Antibody Fv designs against a DUF503 domain-containing protein

The antibody covered a surface of neighbouring β-strands and their flanking loops on a DUF503 domain-containing protein from Candidatus Glassbacteria. All structures and effects described here came from computational prediction, and none was measured.

Target sequence: MVIGVCTFDLYLAGIHSLKAKRGVLKRLKARIISKFNVSVAEVGAQDSWQRSRLAVAVVSNEQRFANQVLSKVSELVVSNGEVALIDQEMTFF

Starting antibody: VH: EVQLVESGGGLVQPGGSLRLSCAASGFTSSINFLHWVRQAPGKGLEWVAYIIMKTGYTSYADSVKGRFTISADTSKNTAYLQMNSLRAEDTAVYYCAREYFDFYSDSDNYIDYWGQGTLVTVSS VL: DIQMTQSPSSLSASVGDRVTITCRASQSISGYLAWYQQKPGKAPKLLIYSATTLQSGVPSRFSGSRSGTDFTLTISSLQPEDFATYYCQQNNLGFSYTFGQGTKVEIK

Predicted complex (target, then binder):
């Protein structure tokens, strides 16, 4: 059993309130969940208007497949159009 | 001490291509944006593009989108600007500039280091 | 894109004068604005970030202020080394960056 986790450090340009931030994140999380069988949560920078740390986790019996799923999630995040990807870190357990 | 050295400028005909380089050194933070900012002779500053060195995330001004590509070689700590389909209005001094980013700070980030610039002339 | 409208385009002043330069954003940018100084043949130099915070090493005669979408750079007592062109810039770390068109400060 392999658990893959990727954290995404995101910058949200032009955001002036936590309400607007929550809207952007809600849309991004919904897109991720609709395309991938993964768990998604904000795990850092909850009080920042323009910053968010999002974690995505996948369970698999093969590390290669977990890596492929998380890499595709990363591509979706970069193409989102409402966030800039500042940093990411991928870890397997 | 942060240092930024641009190279690759020169004279090129309209429709031509040119590749600029920005060699960076002395960064102390792990998250750095490298910008290209240009200035036509006698004119103001115009932002062109940036790349986040760590992730390769890019952004472009509308005036260059589709014609210019910014990339990086992190092993050489160098950013590149590939300029295709060049036009007379692309004639400018091209500056490389660094913006640091602190994820844990709510303060603004800012461009704090600039290179000396490299001249690109697009003329028949 | 956010438009940054800077005024005046140029001004003439004497040493010791109080100089005020204004920059207006076309929409809210909160306090995400920087001011730069550029002398002929040189790269720009950061003066002020976050609309009001002086960069290290910048003389205290420079100050920035904000009222809504209007931003002001003030030089309280102009010095000979302050004759330069000044730019505002919205430093929104997302999809685009925009400079004002610049203000040239000349010796009267």

Numbering runs sequentially along each chain, without an antibody numbering scheme. Antibody residues are marked VH or VL, and unmarked residues belong to the target. At the start, CDR-H1 and CDR-H2 lay against the strand from A84 to D87, CDR-H3 reached across D9, Y11, R51 and R53, and the VL loops met Y11, A13, H16, Q50 and G81 to V83. Each design was compared with the parent sequence, the best one up to that point.

The first design combined VH Y104→W in CDR-H3 with VL Y32→R in CDR-L1. The VH tyrosine had hydrogen-bonded to R53, and the VL tyrosine had packed and hydrogen-bonded against Q50. The pair was predicted to boost binding and became the parent sequence. VH W104 packed on A45 and bonded through its backbone to R51, VL R32 hydrogen-bonded to Y11, and VH D106 gained a salt bridge to R51. Firmer polar anchoring around Y11 and R51 may explain the gain, though neither change could be credited alone.

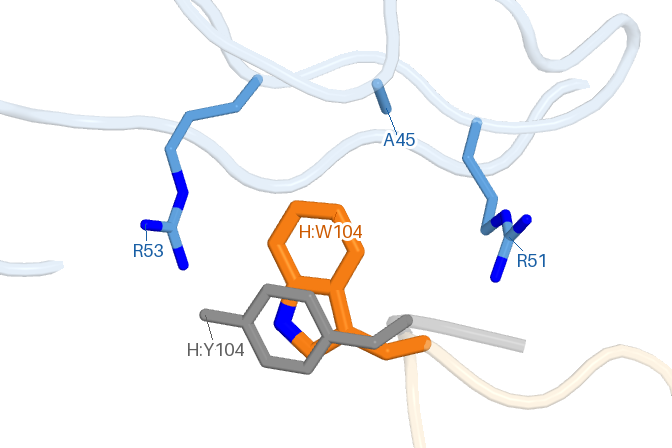
VH Y104→W near A45, R51 and R53, with the old side chain gray, the new one orange and target residues blue. Here and below, any dashes link polar atoms that lie close in one sampled model; the description keeps to bonds found in a majority of the models.

VH F103→N was paired with VL L93→D. The phenylalanine had packed on D9, L10, R51 and I86, with a backbone hydrogen bond to R51, and the leucine had rested on Y11. This was a far poorer predicted binder, with no reliable placement on the target. Both changes replaced nonpolar packing with small polar groups, and either could have been responsible.

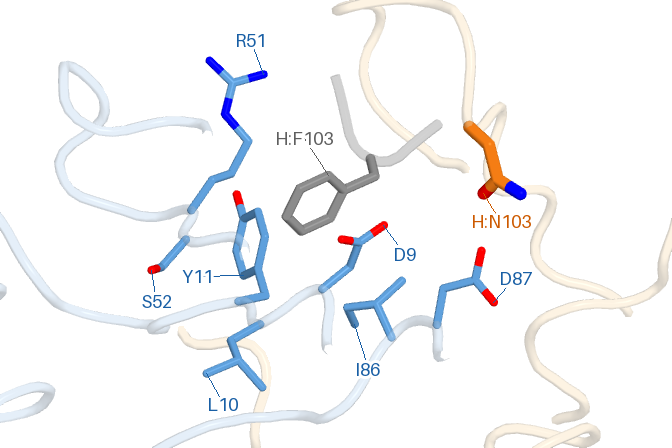
VH F103→N laid onto the earlier design's pose, among D9, L10, Y11, R51, S52, I86 and D87.

VH W104→Y and VH D106→P altered the residues that packed on A45 and formed the salt bridge to R51, respectively. The design was predicted to bind more weakly. The tyrosine returned to R53, the proline merely packed on R51, and VH K54 gained a salt bridge to E89. Losing the charge pair with R51 was a plausible cost, but it could not be separated from losing the tryptophan.

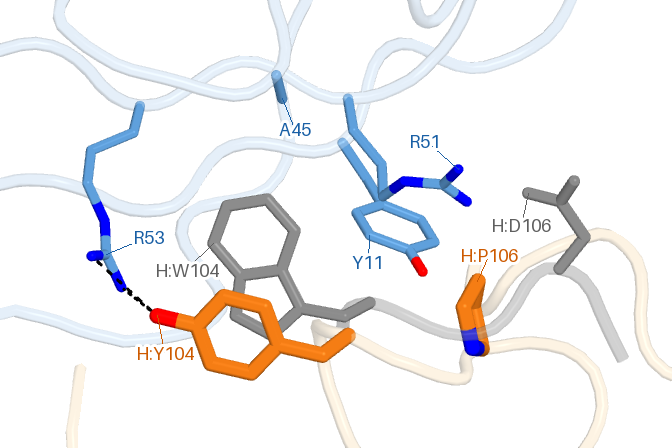
VH W104→Y and VH D106→P beside Y11, A45, R51 and R53.

The next design carried VH K54→H and VH S105→Y. The lysine, in CDR-H2, had packed against D87 and formed a salt bridge with it, while the serine only grazed R51. Together the changes were predicted to be very harmful, and the complex could not be modelled with confidence. Histidine, shorter and mostly uncharged, would be a poor partner for D87, and tyrosine may have crowded CDR-H3.

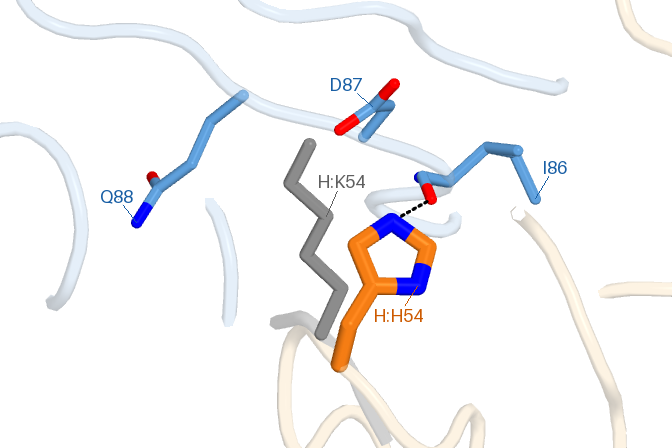
VH K54→H next to I86, D87 and Q88.

VH I52→A shortened a CDR-H2 side chain that packed on I86. It was predicted to diminish binding. Alanine scarcely reached L85 and I86, and VH F103 lost its packing on L10 and I86, although VH W104 gained contact with R53. The isoleucine probably filled space against I86 that a methyl group could not.

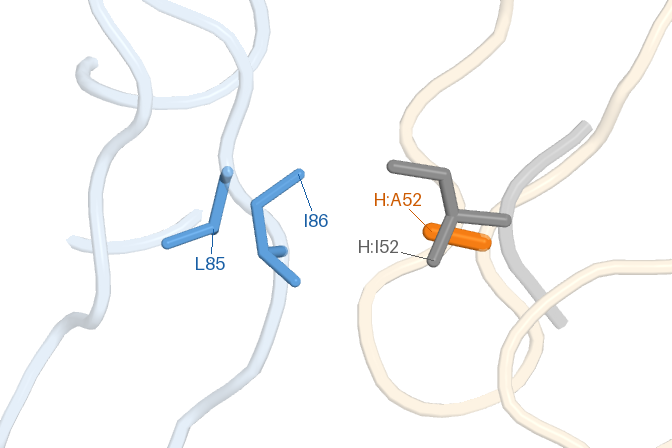
VH I52→A facing L85 and I86.

VH I31→V trimmed a CDR-H1 residue lying on I86 and D87. The change was predicted to be harmless, but offered no gain and was not kept. Valine made the same contacts, suggesting that the extra carbon of isoleucine contributed little.

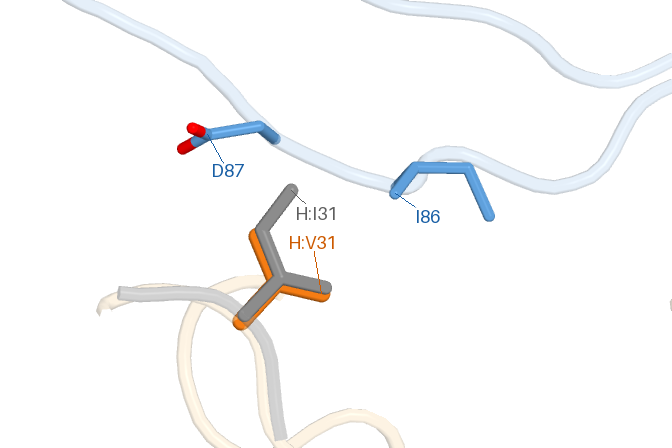
VH I31→V alongside I86 and D87.

VH T55→I was tested with VH S105→A. The threonine had hydrogen-bonded to the backbone of L85 and packed on L85 and D87, and the serine had lightly brushed R51. Predicted binding was much weaker, and no dependable pose emerged. Isoleucine has no hydroxyl to offer an exposed strand backbone, which made it a reasonable suspect. However, the alanine also removed a hydroxyl, possibly one that helped shape CDR-H3.

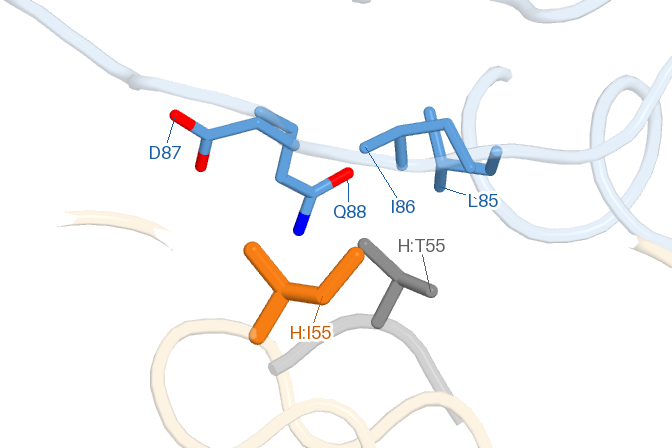
VH T55→I by L85, I86, D87 and Q88.

Another design joined VH Y57→P, at a CDR-H2 residue packed on V78 and A84, with VH S105→Q, at the fringe of R51. It was a poorer predicted binder. Proline kept only the A84 contact, glutamine still hardly met R51, and the antibody shifted, drawing VH F103 from L10 and I86 toward A45 and S52. Proline's short reach or constrained backbone may have unsettled the fit, though the glutamine could have contributed.

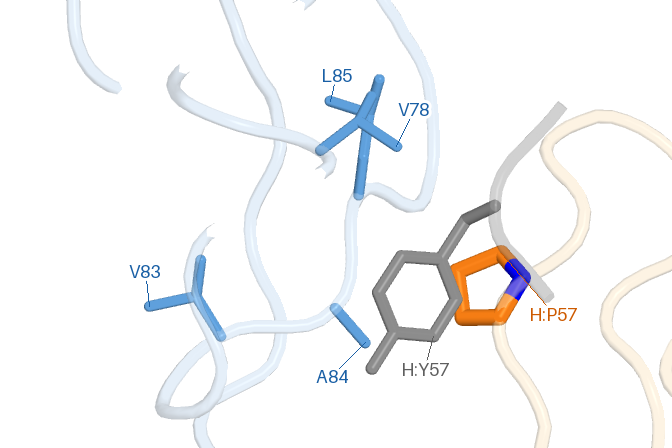
VH Y57→P near V78, V83, A84 and L85.

VL R32→L replaced the arginine that hydrogen-bonded to Y11. The change was predicted to be harmful. Leucine made only marginal contact with Y11, and a hydrogen bond from VH Y57 to the V83 backbone did not make up the difference. Reaching Y11 from here seemed to call for a long polar side chain.

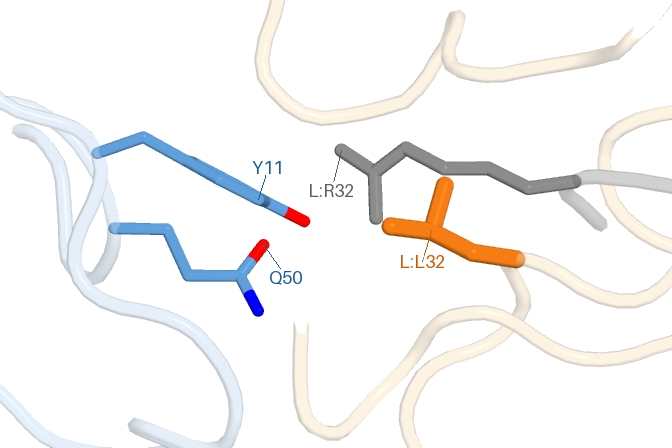
VL R32→L with Y11 and Q50.

VH F103→P removed the ring that lay across D9, L10, R51 and I86, at a residue whose backbone also bonded to R51. This was predicted to diminish binding sharply, leaving the antibody's position uncertain. Proline offers much less packing surface and has no backbone NH, so it could have disturbed both kinds of interaction.

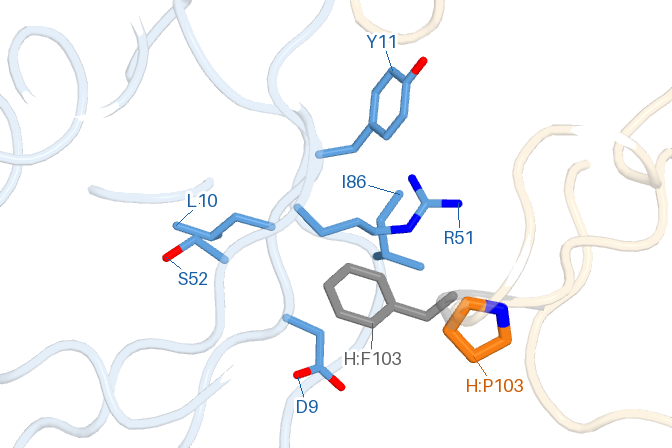
VH F103→P amid D9, L10, Y11, R51, S52 and I86.

VH F101→Y and VL G94→D came together. The phenylalanine had packed on Y11 and I86, and the glycine had just skimmed A13. The resulting antibody was predicted to bind more weakly. Tyrosine kept I86 but lost Y11, aspartate gained nothing at A13, and VH W104 moved from A45 to R53. The added hydroxyl may have fitted poorly, or CDR-L3 may have needed the flexibility of glycine.

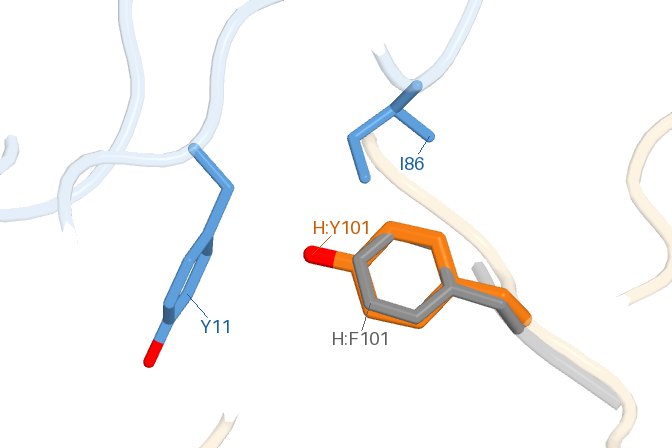
VH F101→Y by Y11 and I86.

VH F103→D put a carboxylate in place of the ring packed on D9, L10, R51 and I86. It was predicted to be severely harmful, and no trustworthy complex was obtained. Although R51 offered a positive partner, aspartate gave up the broad packing surface and would have brought a negative charge close to D9.

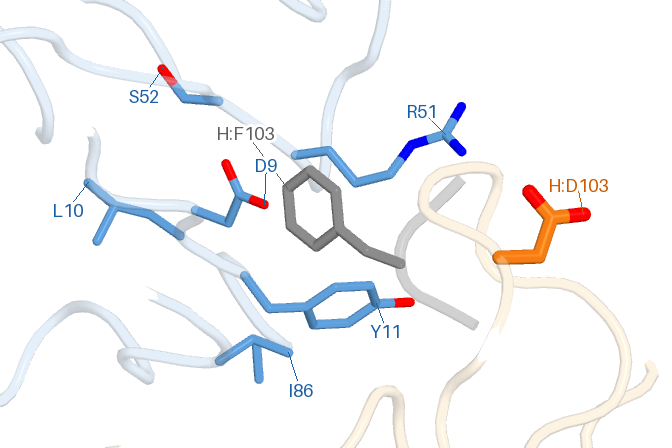
VH F103→D laid onto the earlier design's pose, with D9, L10, Y11, R51, S52 and I86.

VH Y57→T exchanged the ring on V78 and A84 for a small polar side chain. Predicted binding was essentially unchanged, and the parent sequence stayed. Threonine hydrogen-bonded to the backbone of L85, which apparently offset the lost packing.

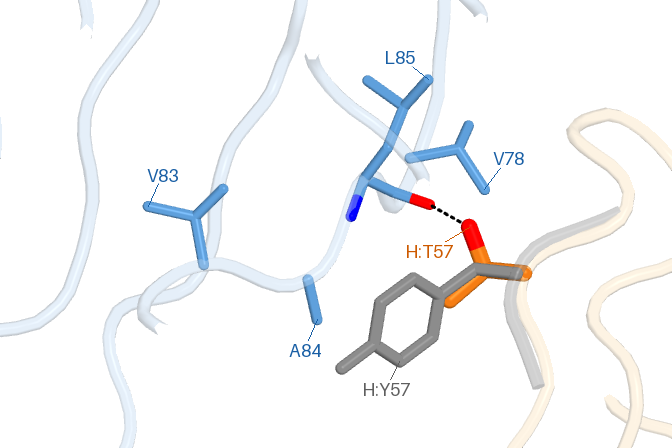
VH Y57→T beside V78, V83, A84 and L85.

VH Y57→Q placed a flexible amide at the same spot on V78 and A84. This design was predicted to bind more tightly and became the parent sequence. Glutamine preserved that packing while hydrogen-bonding to the backbones of V78, V83 and L85. VH I52, F101 and F103 gained packing on L85, R51 and S52, respectively, while VH I31 left D87 and VH F103 left I86. Glutamine probably succeeded by combining reach with an amide that both donates and accepts hydrogen bonds, whereas tyrosine had mainly supplied packing and threonine only bonding.

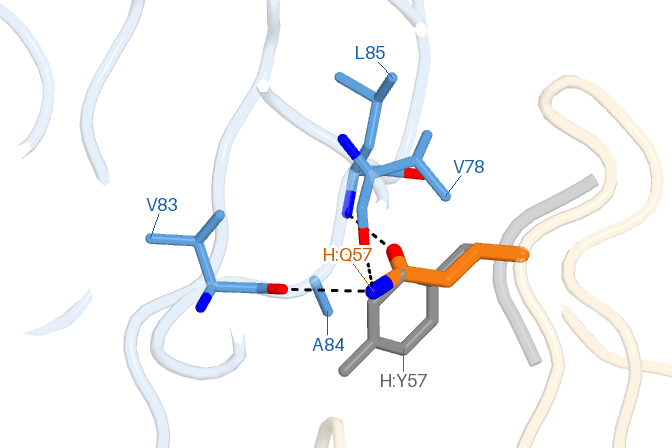
VH Y57→Q against V78, V83, A84 and L85.

VL L93→S changed a CDR-L3 leucine that by then only grazed A13. The change was predicted to be helpful and was carried into the parent sequence. Serine touched A13 just as lightly, while VH D102 gained a backbone hydrogen bond to R51. The local contacts did not explain the gain, though shedding an underused hydrophobic side chain may have let the loops settle.

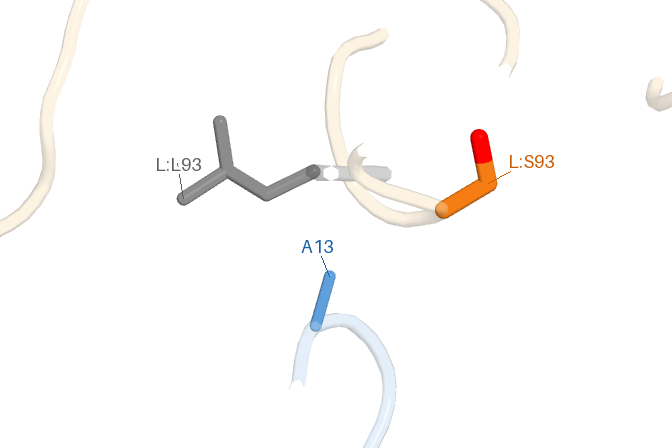
VL L93→S near A13, with the old binder laid onto the new pose.

VL N91→H altered a CDR-L3 residue with no consistent target contact. It was predicted to be harmless but no improvement, and was set aside. Histidine also stayed clear of the target, which probably accounted for the tolerance.

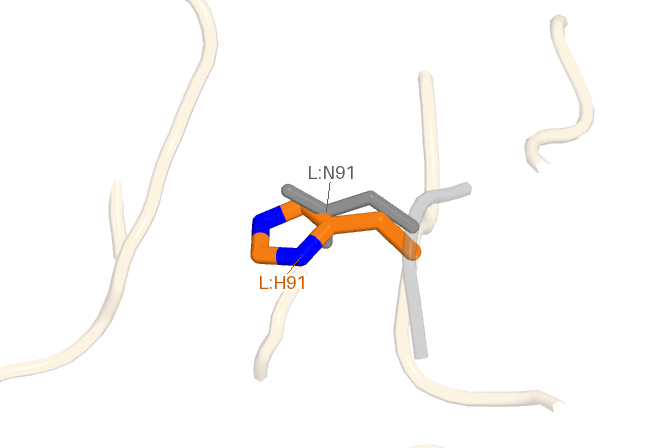
VL N91→H, with no target residue close enough to be drawn.

VH F103→L kept a hydrophobic residue where the ring now packed on D9, L10, A45, R51 and S52. This was a much poorer predicted binder. Leucine held D9 and R51, including the backbone bond, and touched Y11, but lost L10, A45 and S52. The backbone bonds from VH D102 to R51 and from VL N92 to G14 also disappeared. Hydrophobicity alone seemed insufficient, and the broad, flat ring likely helped hold the surrounding loops in place.

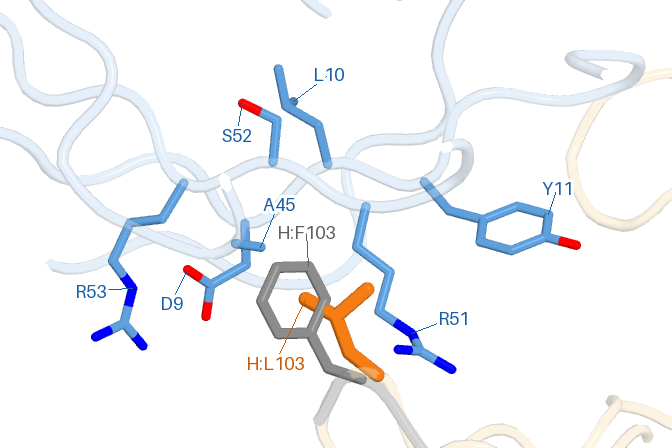
VH F103→L among D9, L10, Y11, A45, R51, S52 and R53.

VH N109→D gave a negative charge to a CDR-H3 residue hydrogen-bonded to Y11. It was predicted to diminish binding. Aspartate kept the bond and added packing on Y11, so the contacts did not account for the loss. The cost of partly burying a charge was one possibility.

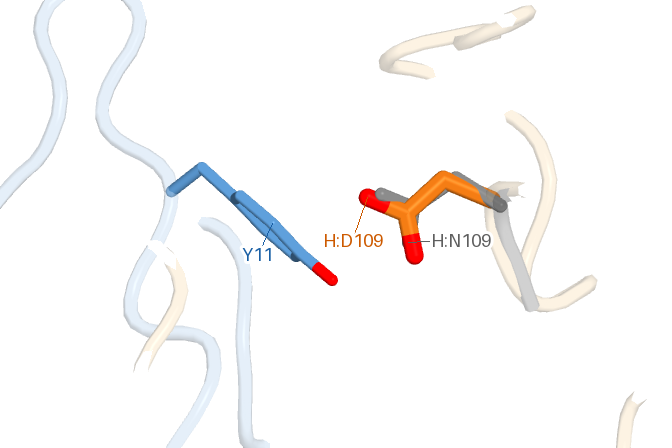
VH N109→D next to Y11.

The best design overall carried VH Y57→Q, VH Y104→W, VL Y32→R and VL L93→S. It was a far better predicted binder than the starting antibody, and its interface was modelled with confidence.

Final antibody: VH: EVQLVESGGGLVQPGGSLRLSCAASGFTSSINFLHWVRQAPGKGLEWVAYIIMKTGQTSYADSVKGRFTISADTSKNTAYLQMNSLRAEDTAVYYCAREYFDFWSDSDNYIDYWGQGTLVTVSS VL: DIQMTQSPSSLSASVGDRVTITCRASQSISGRLAWYQQKPGKAPKLLIYSATTLQSGVPSRFSGSRSGTDFTLTISSLQPEDFATYYCQQNNSGFSYTFGQGTKVEIK

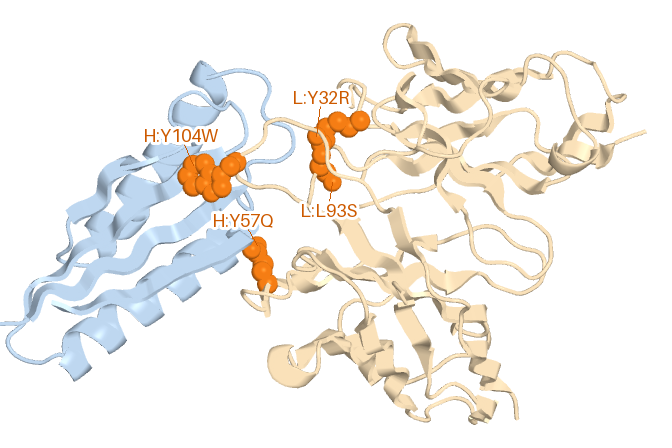
The whole final complex, with the target pale blue, the antibody pale orange and side chains that differ from the start shown as orange spheres.

For this target, the predictions favored an aromatic ring at VH 103, spread over D9, L10, A45, R51 and S52, with the surrounding CDR-H3 backbone bonded to R51. They favored hydrophobic bulk at VH 52 against I86, and glutamine at VH 57 to reach the backbone of V78, V83 and L85. Y11 was best met by arginine at VL 32 and neutral asparagine at VH 109, and serine was preferred to leucine at VL 93. Paired changes gave less certain support for keeping VH K54 opposite D87, VH T55 on the L85 backbone, and VH F101, S105, D106 and W104 in CDR-H3. VH 31 and VL 91 tolerated the substitutions tried. The predictions argued most strongly against replacing VH F103, even with leucine, and also against shrinking VH I52 to alanine, putting leucine at VL 32 or adding a negative charge at VH 109.